# Designing a minibinder around a target proline

A proline at the start of a helix sits in the middle of this site, flanked by loops bearing histidines and lysines. It belongs to a dinitrogenase iron-molybdenum cofactor biosynthesis domain-containing protein, the target of a 63-residue helical minibinder.

Target sequence: MDLIVAFCTDDGENFNDDHFGMAKYFHIYKFSDGRAEFVETRENVKYEEDKSLKHGDPGKARATASVMNGIDVMAGRKFGPNIVRLLNKFVCVVVKTDRIADAVKLINKNMDRIVEEKNKGKKRKHIVLKS

Starting binder: MSLIERAFRLLDRFIDAFYDEDEDEYREARGELISAIEAVKAENDEEDEEELEFIAEVIRRFQ

Here is the predicted structure of the unmutated complex.
Amino acid sequence: MDLIVAFCTDDGENFNDDHFGMAKYFHIYKFSDGRAEFVETRENVKYEEDKSLKHGDPGKARATASVMNGIDVMAGRKFGPNIVRLLNKFVCVVVKTDRIADAVKLINKNMDRIVEEKNKGKKRKHIVLKS
Amino acid sequence: MSLIERAFRLLDRFIDAFYDEDEDEYREARGELISAIEAVKAENDEEDEEELEFIAEVIRRFQ
């Protein structure tokens, strides 16, 4: 089974220090047969946050989803309240590592859990992975 | 600050405590958040119903 995972980052090596949707870039990997292959980098869209809504802004969730064609899994250190909207379409994985390379290993090791969660559809909960 | 805005600030605090794995702060923030939600409900403002449902959904996903 192939899974396409987006890793959120500002520098290409480490996770960004904010919610998944706030990253400058997403590094896309294809996971298959216990191996991970880097596919591409996508730039995040520029989104002017409505400061009066500060939290749970649906426009922010839509902006994040707009660059996620073909993505099965979102991987990051944090997700904001909009995670409830993202879980309808994506598996959301919170990784307790700083480096994307370490997160790739964690995801490989936990692939069965991620696939099981993907199959739950609207009943999904986010997954937390620790090294 | 409005009652609903306070509820959203408490929601952020609750989520932050979840990520920090701070059990005491998590319980405290959750309790204050529940009280804030009840205060918003007591105003019976239909404008806030969608936002309250969103907050409730977030709480369920973070326990």

Every structure and binding effect described here is predicted by computer, not measured. Each mutant is compared with the parent sequence, the best design up to that point. Mutations are always in the binder.

## The surface around target Pro81 and Val84

Q: Binder Asp12 hydrogen-bonds to target His55, Glu21 forms a salt bridge with target Lys130, and Val58 rests on target Pro81 and Val84. What does D12P+E21M+V58A do?

A: It is predicted to destabilize the complex, and no reliable binding arrangement emerges. Proline may distort helix 1, methionine cannot form a salt bridge, and alanine covers less surface, but their effects cannot be separated.

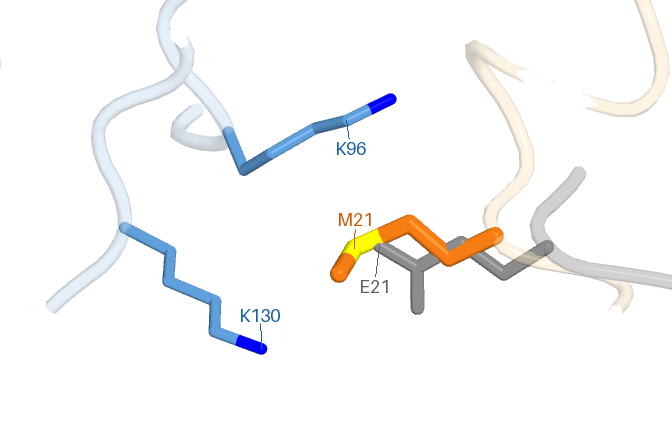
E21M near target Lys96 and Lys130, with the old side chain gray, the new one orange and target residues blue. Throughout, dashed lines are the polar contacts of just the one model drawn; the description keeps to bonds found in a majority of the models.

Q: Phe54, on binder helix 3, lies against target Gly56, Pro81, Val84 and Arg85. What happens when F54Y adds a hydroxyl?

A: This mutation is predicted to destabilize the complex, leaving the binder's placement uncertain. The site may fit a plain phenyl ring closely, with no room or partner for the hydroxyl.

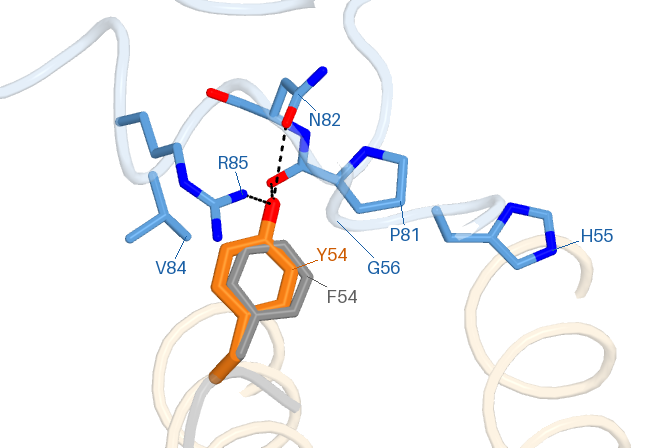
F54Y beside target Gly56, Pro81, Val84 and Arg85.

Q: How does F54Y+V58L fare, changing that same ring along with the valine that also touches target Pro81 and Val84?

A: Destabilization is again predicted, without a trustworthy bound structure. Tyr54 alone already does this, so we learn only that Leu58 does not rescue it.

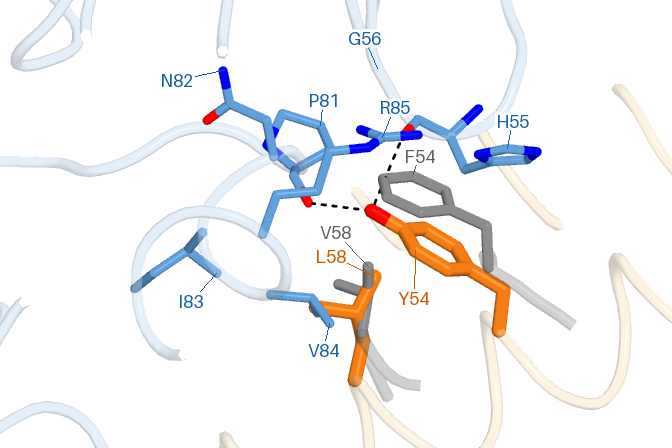
F54Y+V58L near target Pro81, Ile83, Val84 and Arg85.

## The binder's aromatic residues and their neighbours

Q: Binder Tyr19 contacts target Lys78, Phe79 and Val94. It hydrogen-bonds to the Phe79 backbone and, through its own backbone, to target Lys96. What follows from Y19T?

A: Predicted stability stays about the same, so the parent sequence is kept. Thr19 touches target Val94 and His126. Binder Asp20 gains a salt bridge to Lys96, and binder Arg61 a hydrogen bond to the target's Lys122 backbone. Meanwhile, the Asp12 bond to His55 disappears, and binder Ile15 and Val58 leave Pro81. Gains and losses may roughly cancel.

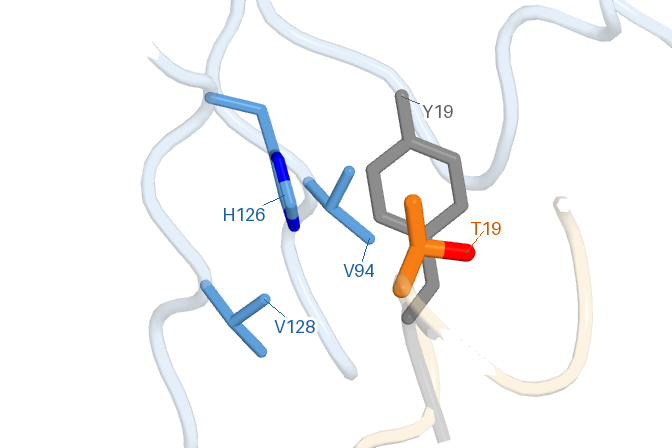
Y19T near target Val94, His126 and Val128, with the old binder laid onto the new pose.

Q: Binder Phe18 leans on target His126, Tyr19 on the Phe79 region, and Phe54 on the Pro81 patch. What about F18W+Y19S+F54I?

A: The mutant is predicted to destabilize the complex and cannot be placed with confidence. Since Thr19 is tolerated, the changes at 18 and 54 are plausible suspects, though serine is not cleared.

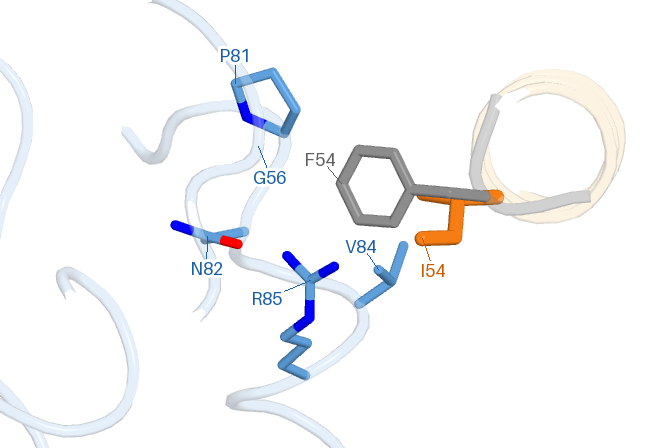
F54I near target Gly56, Pro81 and Val84, with the mutant laid onto the earlier design's pose.

Q: What does D12H do at the binder position that hydrogen-bonds to target His55?

A: It is predicted to leave stability essentially unchanged and is not adopted. His12 lies against target His55 and Pro81, perhaps making up in packing for the lost bond.

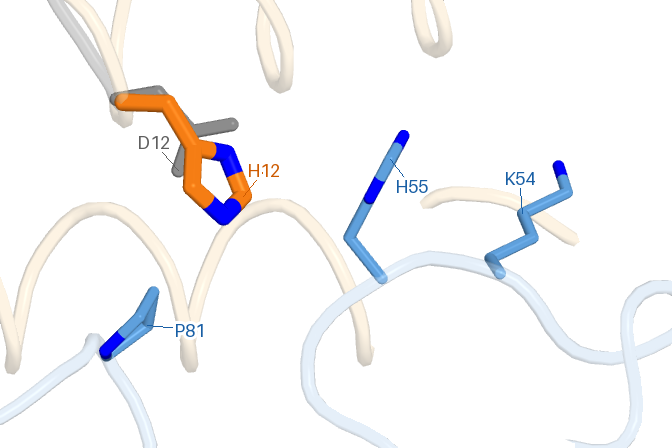
D12H beside target Lys54, His55 and Pro81.

Q: Binder Phe54 covers target Pro81 and Val84, while Phe62 meets target Ile83 and His126. What is the effect of F54I+F62E?

A: Together they are predicted to destabilize the complex, and the binding geometry becomes unclear. Isoleucine lacks the flat ring, and glutamate would bring charge against nonpolar Ile83. Either could be responsible.

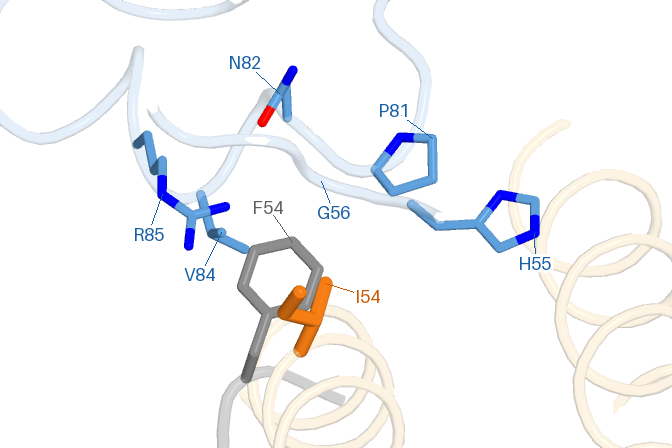
F54I beside target Gly56, Pro81, Val84 and Arg85.

## Binder helix 1 beside target His55 and Pro81

Q: Binder Phe8 sits against target His55. How does F8Y affect the complex?

A: No real change in stability is predicted, and the parent sequence stays. Tyr8 keeps the His55 contact, suggesting that the ring does the work and the hydroxyl is simply accommodated.

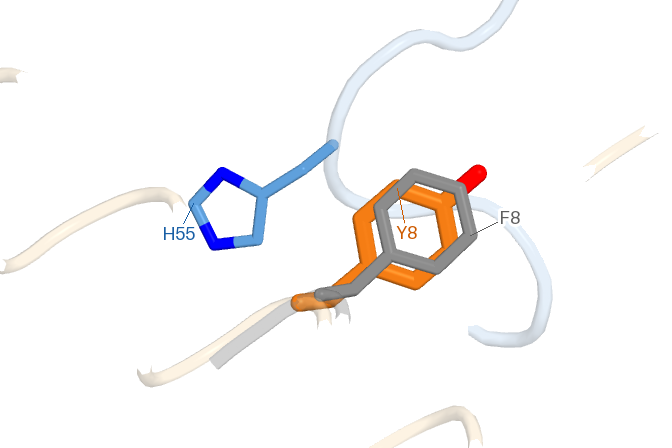
F8Y next to target His55.

Q: Binder Ile15 touches target Pro81. What comes of swapping it for its isomer with I15L?

A: The mutation is predicted to stabilize the complex, and this mutant becomes the parent sequence. Leu15 still touches Pro81, while binder Asp12 loses its bond to target His55, so the contacts do not explain the gain. Leucine's greater preference for helices, or a closer fit, might.

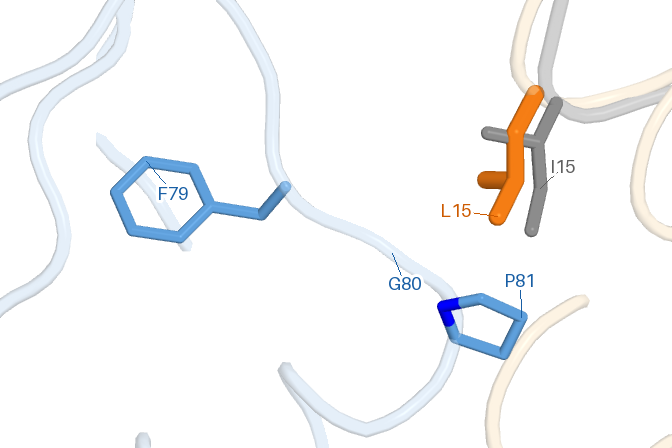
I15L near target Phe79, Gly80 and Pro81.

## The end of binder helix 3

Q: F62H puts a different ring where binder Phe62 meets target Ile83 and His126. What results?

A: It is predicted to destabilize the complex severely, with no dependable bound structure. Histidine is smaller and more polar, so this spot probably needs a large hydrophobic group. That would also fit the earlier mutant containing Glu62.

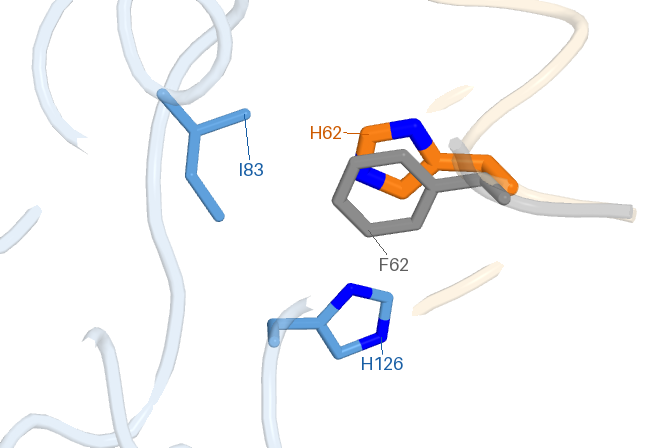
F62H beside target Ile83 and His126.

Q: Next door, binder Arg61 hydrogen-bonds to the backbone of target Arg124. What does R61H do?

A: Histidine here is predicted to stabilize the complex, and it joins the parent sequence. His61 gives up that bond and settles against target Val84, Leu87 and Lys125. A compact ring may cover this surface better than a flexible chain, and shedding positive charge may help near basic target residues.

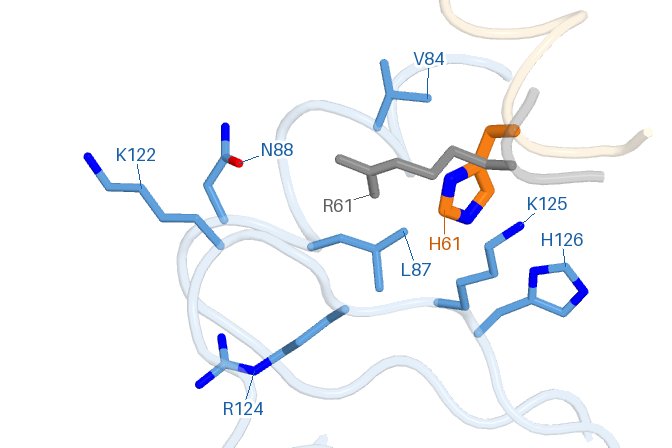
R61H among target Val84, Leu87, Arg124 and Lys125.

## The target's His55 loop and its surroundings

Q: In the current parent sequence, Phe8 only grazes target Gly56. What does F8Y do in this setting?

A: Stability is predicted to hold about level, so the mutation is set aside. Tyr8 makes fuller contact with Gly56, and the backbone of binder His61 gains a hydrogen bond to target Lys125. Extra contacts need not improve a prediction.

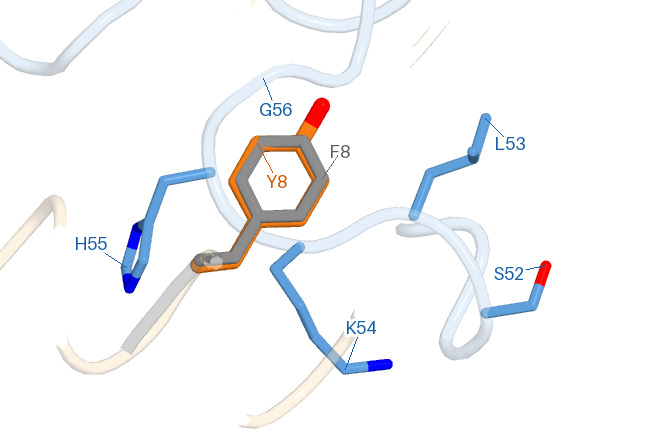
F8Y along the target loop from Ser52 to Gly56.

Q: Binder Asp12 now touches target His55 and hydrogen-bonds to it again, while Gln63 has no lasting target contact. How does D12N+Q63E compare?

A: The pair is predicted to make little difference and is not kept. Asn12 preserves both interactions, and Glu63 stays uninvolved. The His55 bond apparently needs no negative charge.

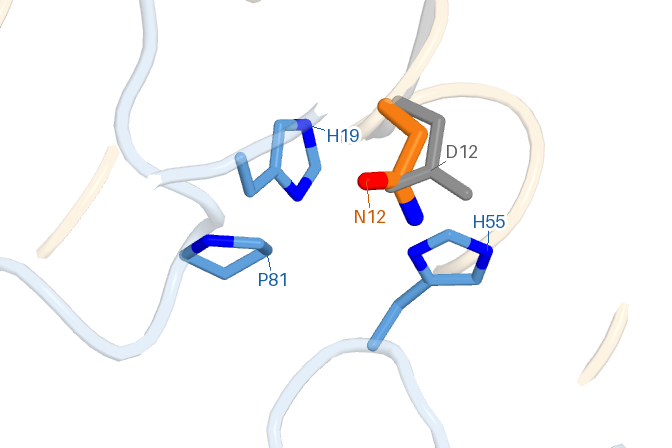
D12N near target His19, His55 and Pro81.

Q: D12L+D48Q replaces that same partner of target His55, plus a helix 3 aspartate with no stable target contact. What happens?

A: This pair is predicted to stabilize the complex, and both mutations carry forward. Leu12 packs against target His55 and Pro81, while Gln48 makes no lasting contact. His12 reached the same residues without benefit, so leucine's hydrophobicity may matter, but a contribution from Gln48 cannot be excluded.

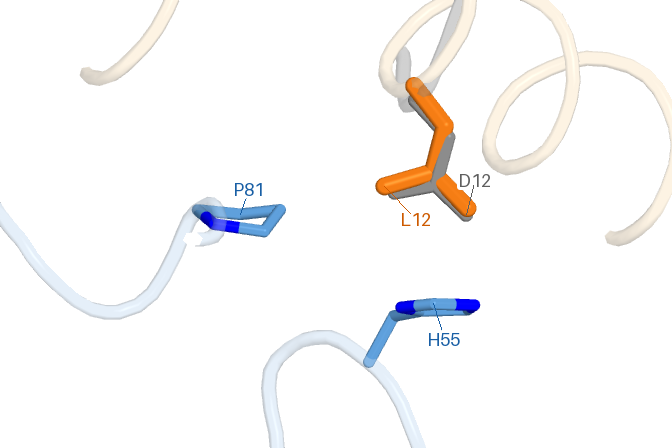
D12L beside target His55 and Pro81.

Q: Binder Phe8 now lies on target His55, Asp16 brushes target Lys78, and Phe18 rests on target His126. What does F8Y+D16Q+F18V bring?

A: Stabilization of the complex is predicted, and all three enter the parent sequence. Tyr8 stays on His55, Gln16 skims Lys78 and Lys96, and Val18 only just reaches His126. Binder Tyr19 gains target Ile83 and His126, and binder Asp20 forms a salt bridge with Lys96. Binder Glu57 leaves target Val84, and Val58 leaves target Pro81. The smaller Val18 may let Tyr19 settle in, but no single mutation can be credited, and F8Y alone was neutral in earlier settings.

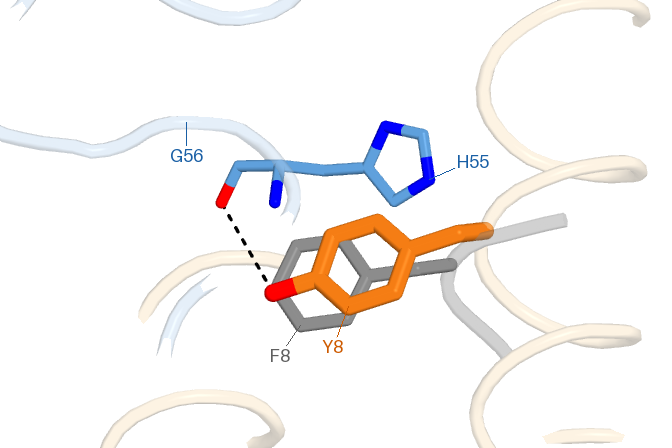
F8Y next to target His55 and Gly56.

Q: Binder Tyr8 contacts target His55, Leu11 touches target Pro81, and Phe54 spans target Gly56, Pro81, Val84 and Arg85. What about Y8F+L11A+F54Y?

A: The combination is predicted to destabilize the complex strongly, and no convincing placement is found. Tyr54 was unfavorable alone, and Ala11 may add to the damage by uncovering Pro81, though the shares are unknown.

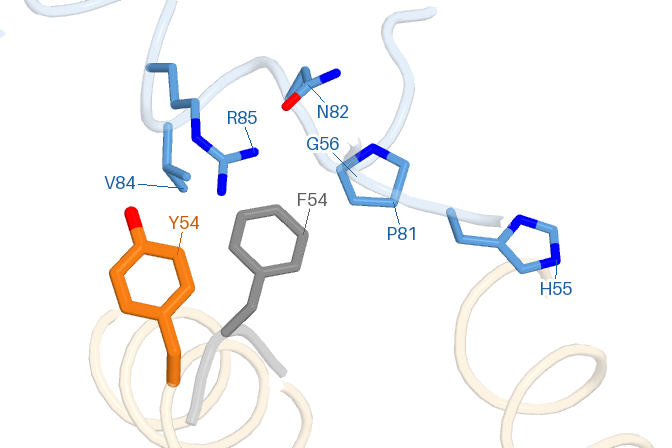
F54Y near target Gly56, Pro81 and Val84, with the mutant laid onto the earlier design's pose.

## The whole interface

The best design carries F8Y+D12L+I15L+D16Q+F18V+D48Q+R61H. It is predicted to form a far more stable complex than the starting binder, with a confidently modelled interface.

Final binder: MSLIERAYRLLLRFLQAVYDEDEDEYREARGELISAIEAVKAENDEEQEEELEFIAEVIRHFQ

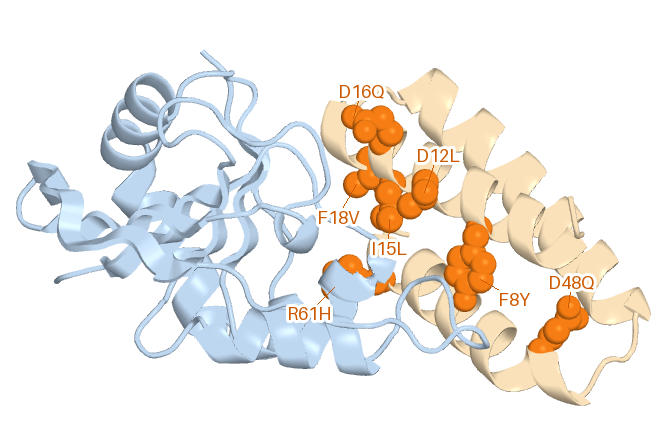
The final complex, with the target pale blue, the binder pale orange and side chains that differ from the start as orange spheres.

The predictions favor a hydrophobic cover over target Pro81 and Val84, built from binder leucines 11, 12 and 15, Phe54 and Val58. They also favor Phe62 against target Ile83 and His126, and His61 over arginine beside target Val84 and Leu87.

The edges appear more forgiving. Either phenylalanine or tyrosine serves at binder position 8 by target His55, and position 12 needs no hydrogen bond. Binder Tyr19 makes broad contact around target Phe79, yet threonine is tolerated. Binder Asp20 and Glu21 pair with target Lys96 and Lys130, although their individual worth is untested.

Above all, the predictions favor keeping both phenylalanines of helix 3. Avoid tyrosine at 54 and histidine at 62, each unfavorable alone, and be wary of Ile54, Glu62, Ala11 and Pro12, which appear only in combinations predicted to destabilize the complex.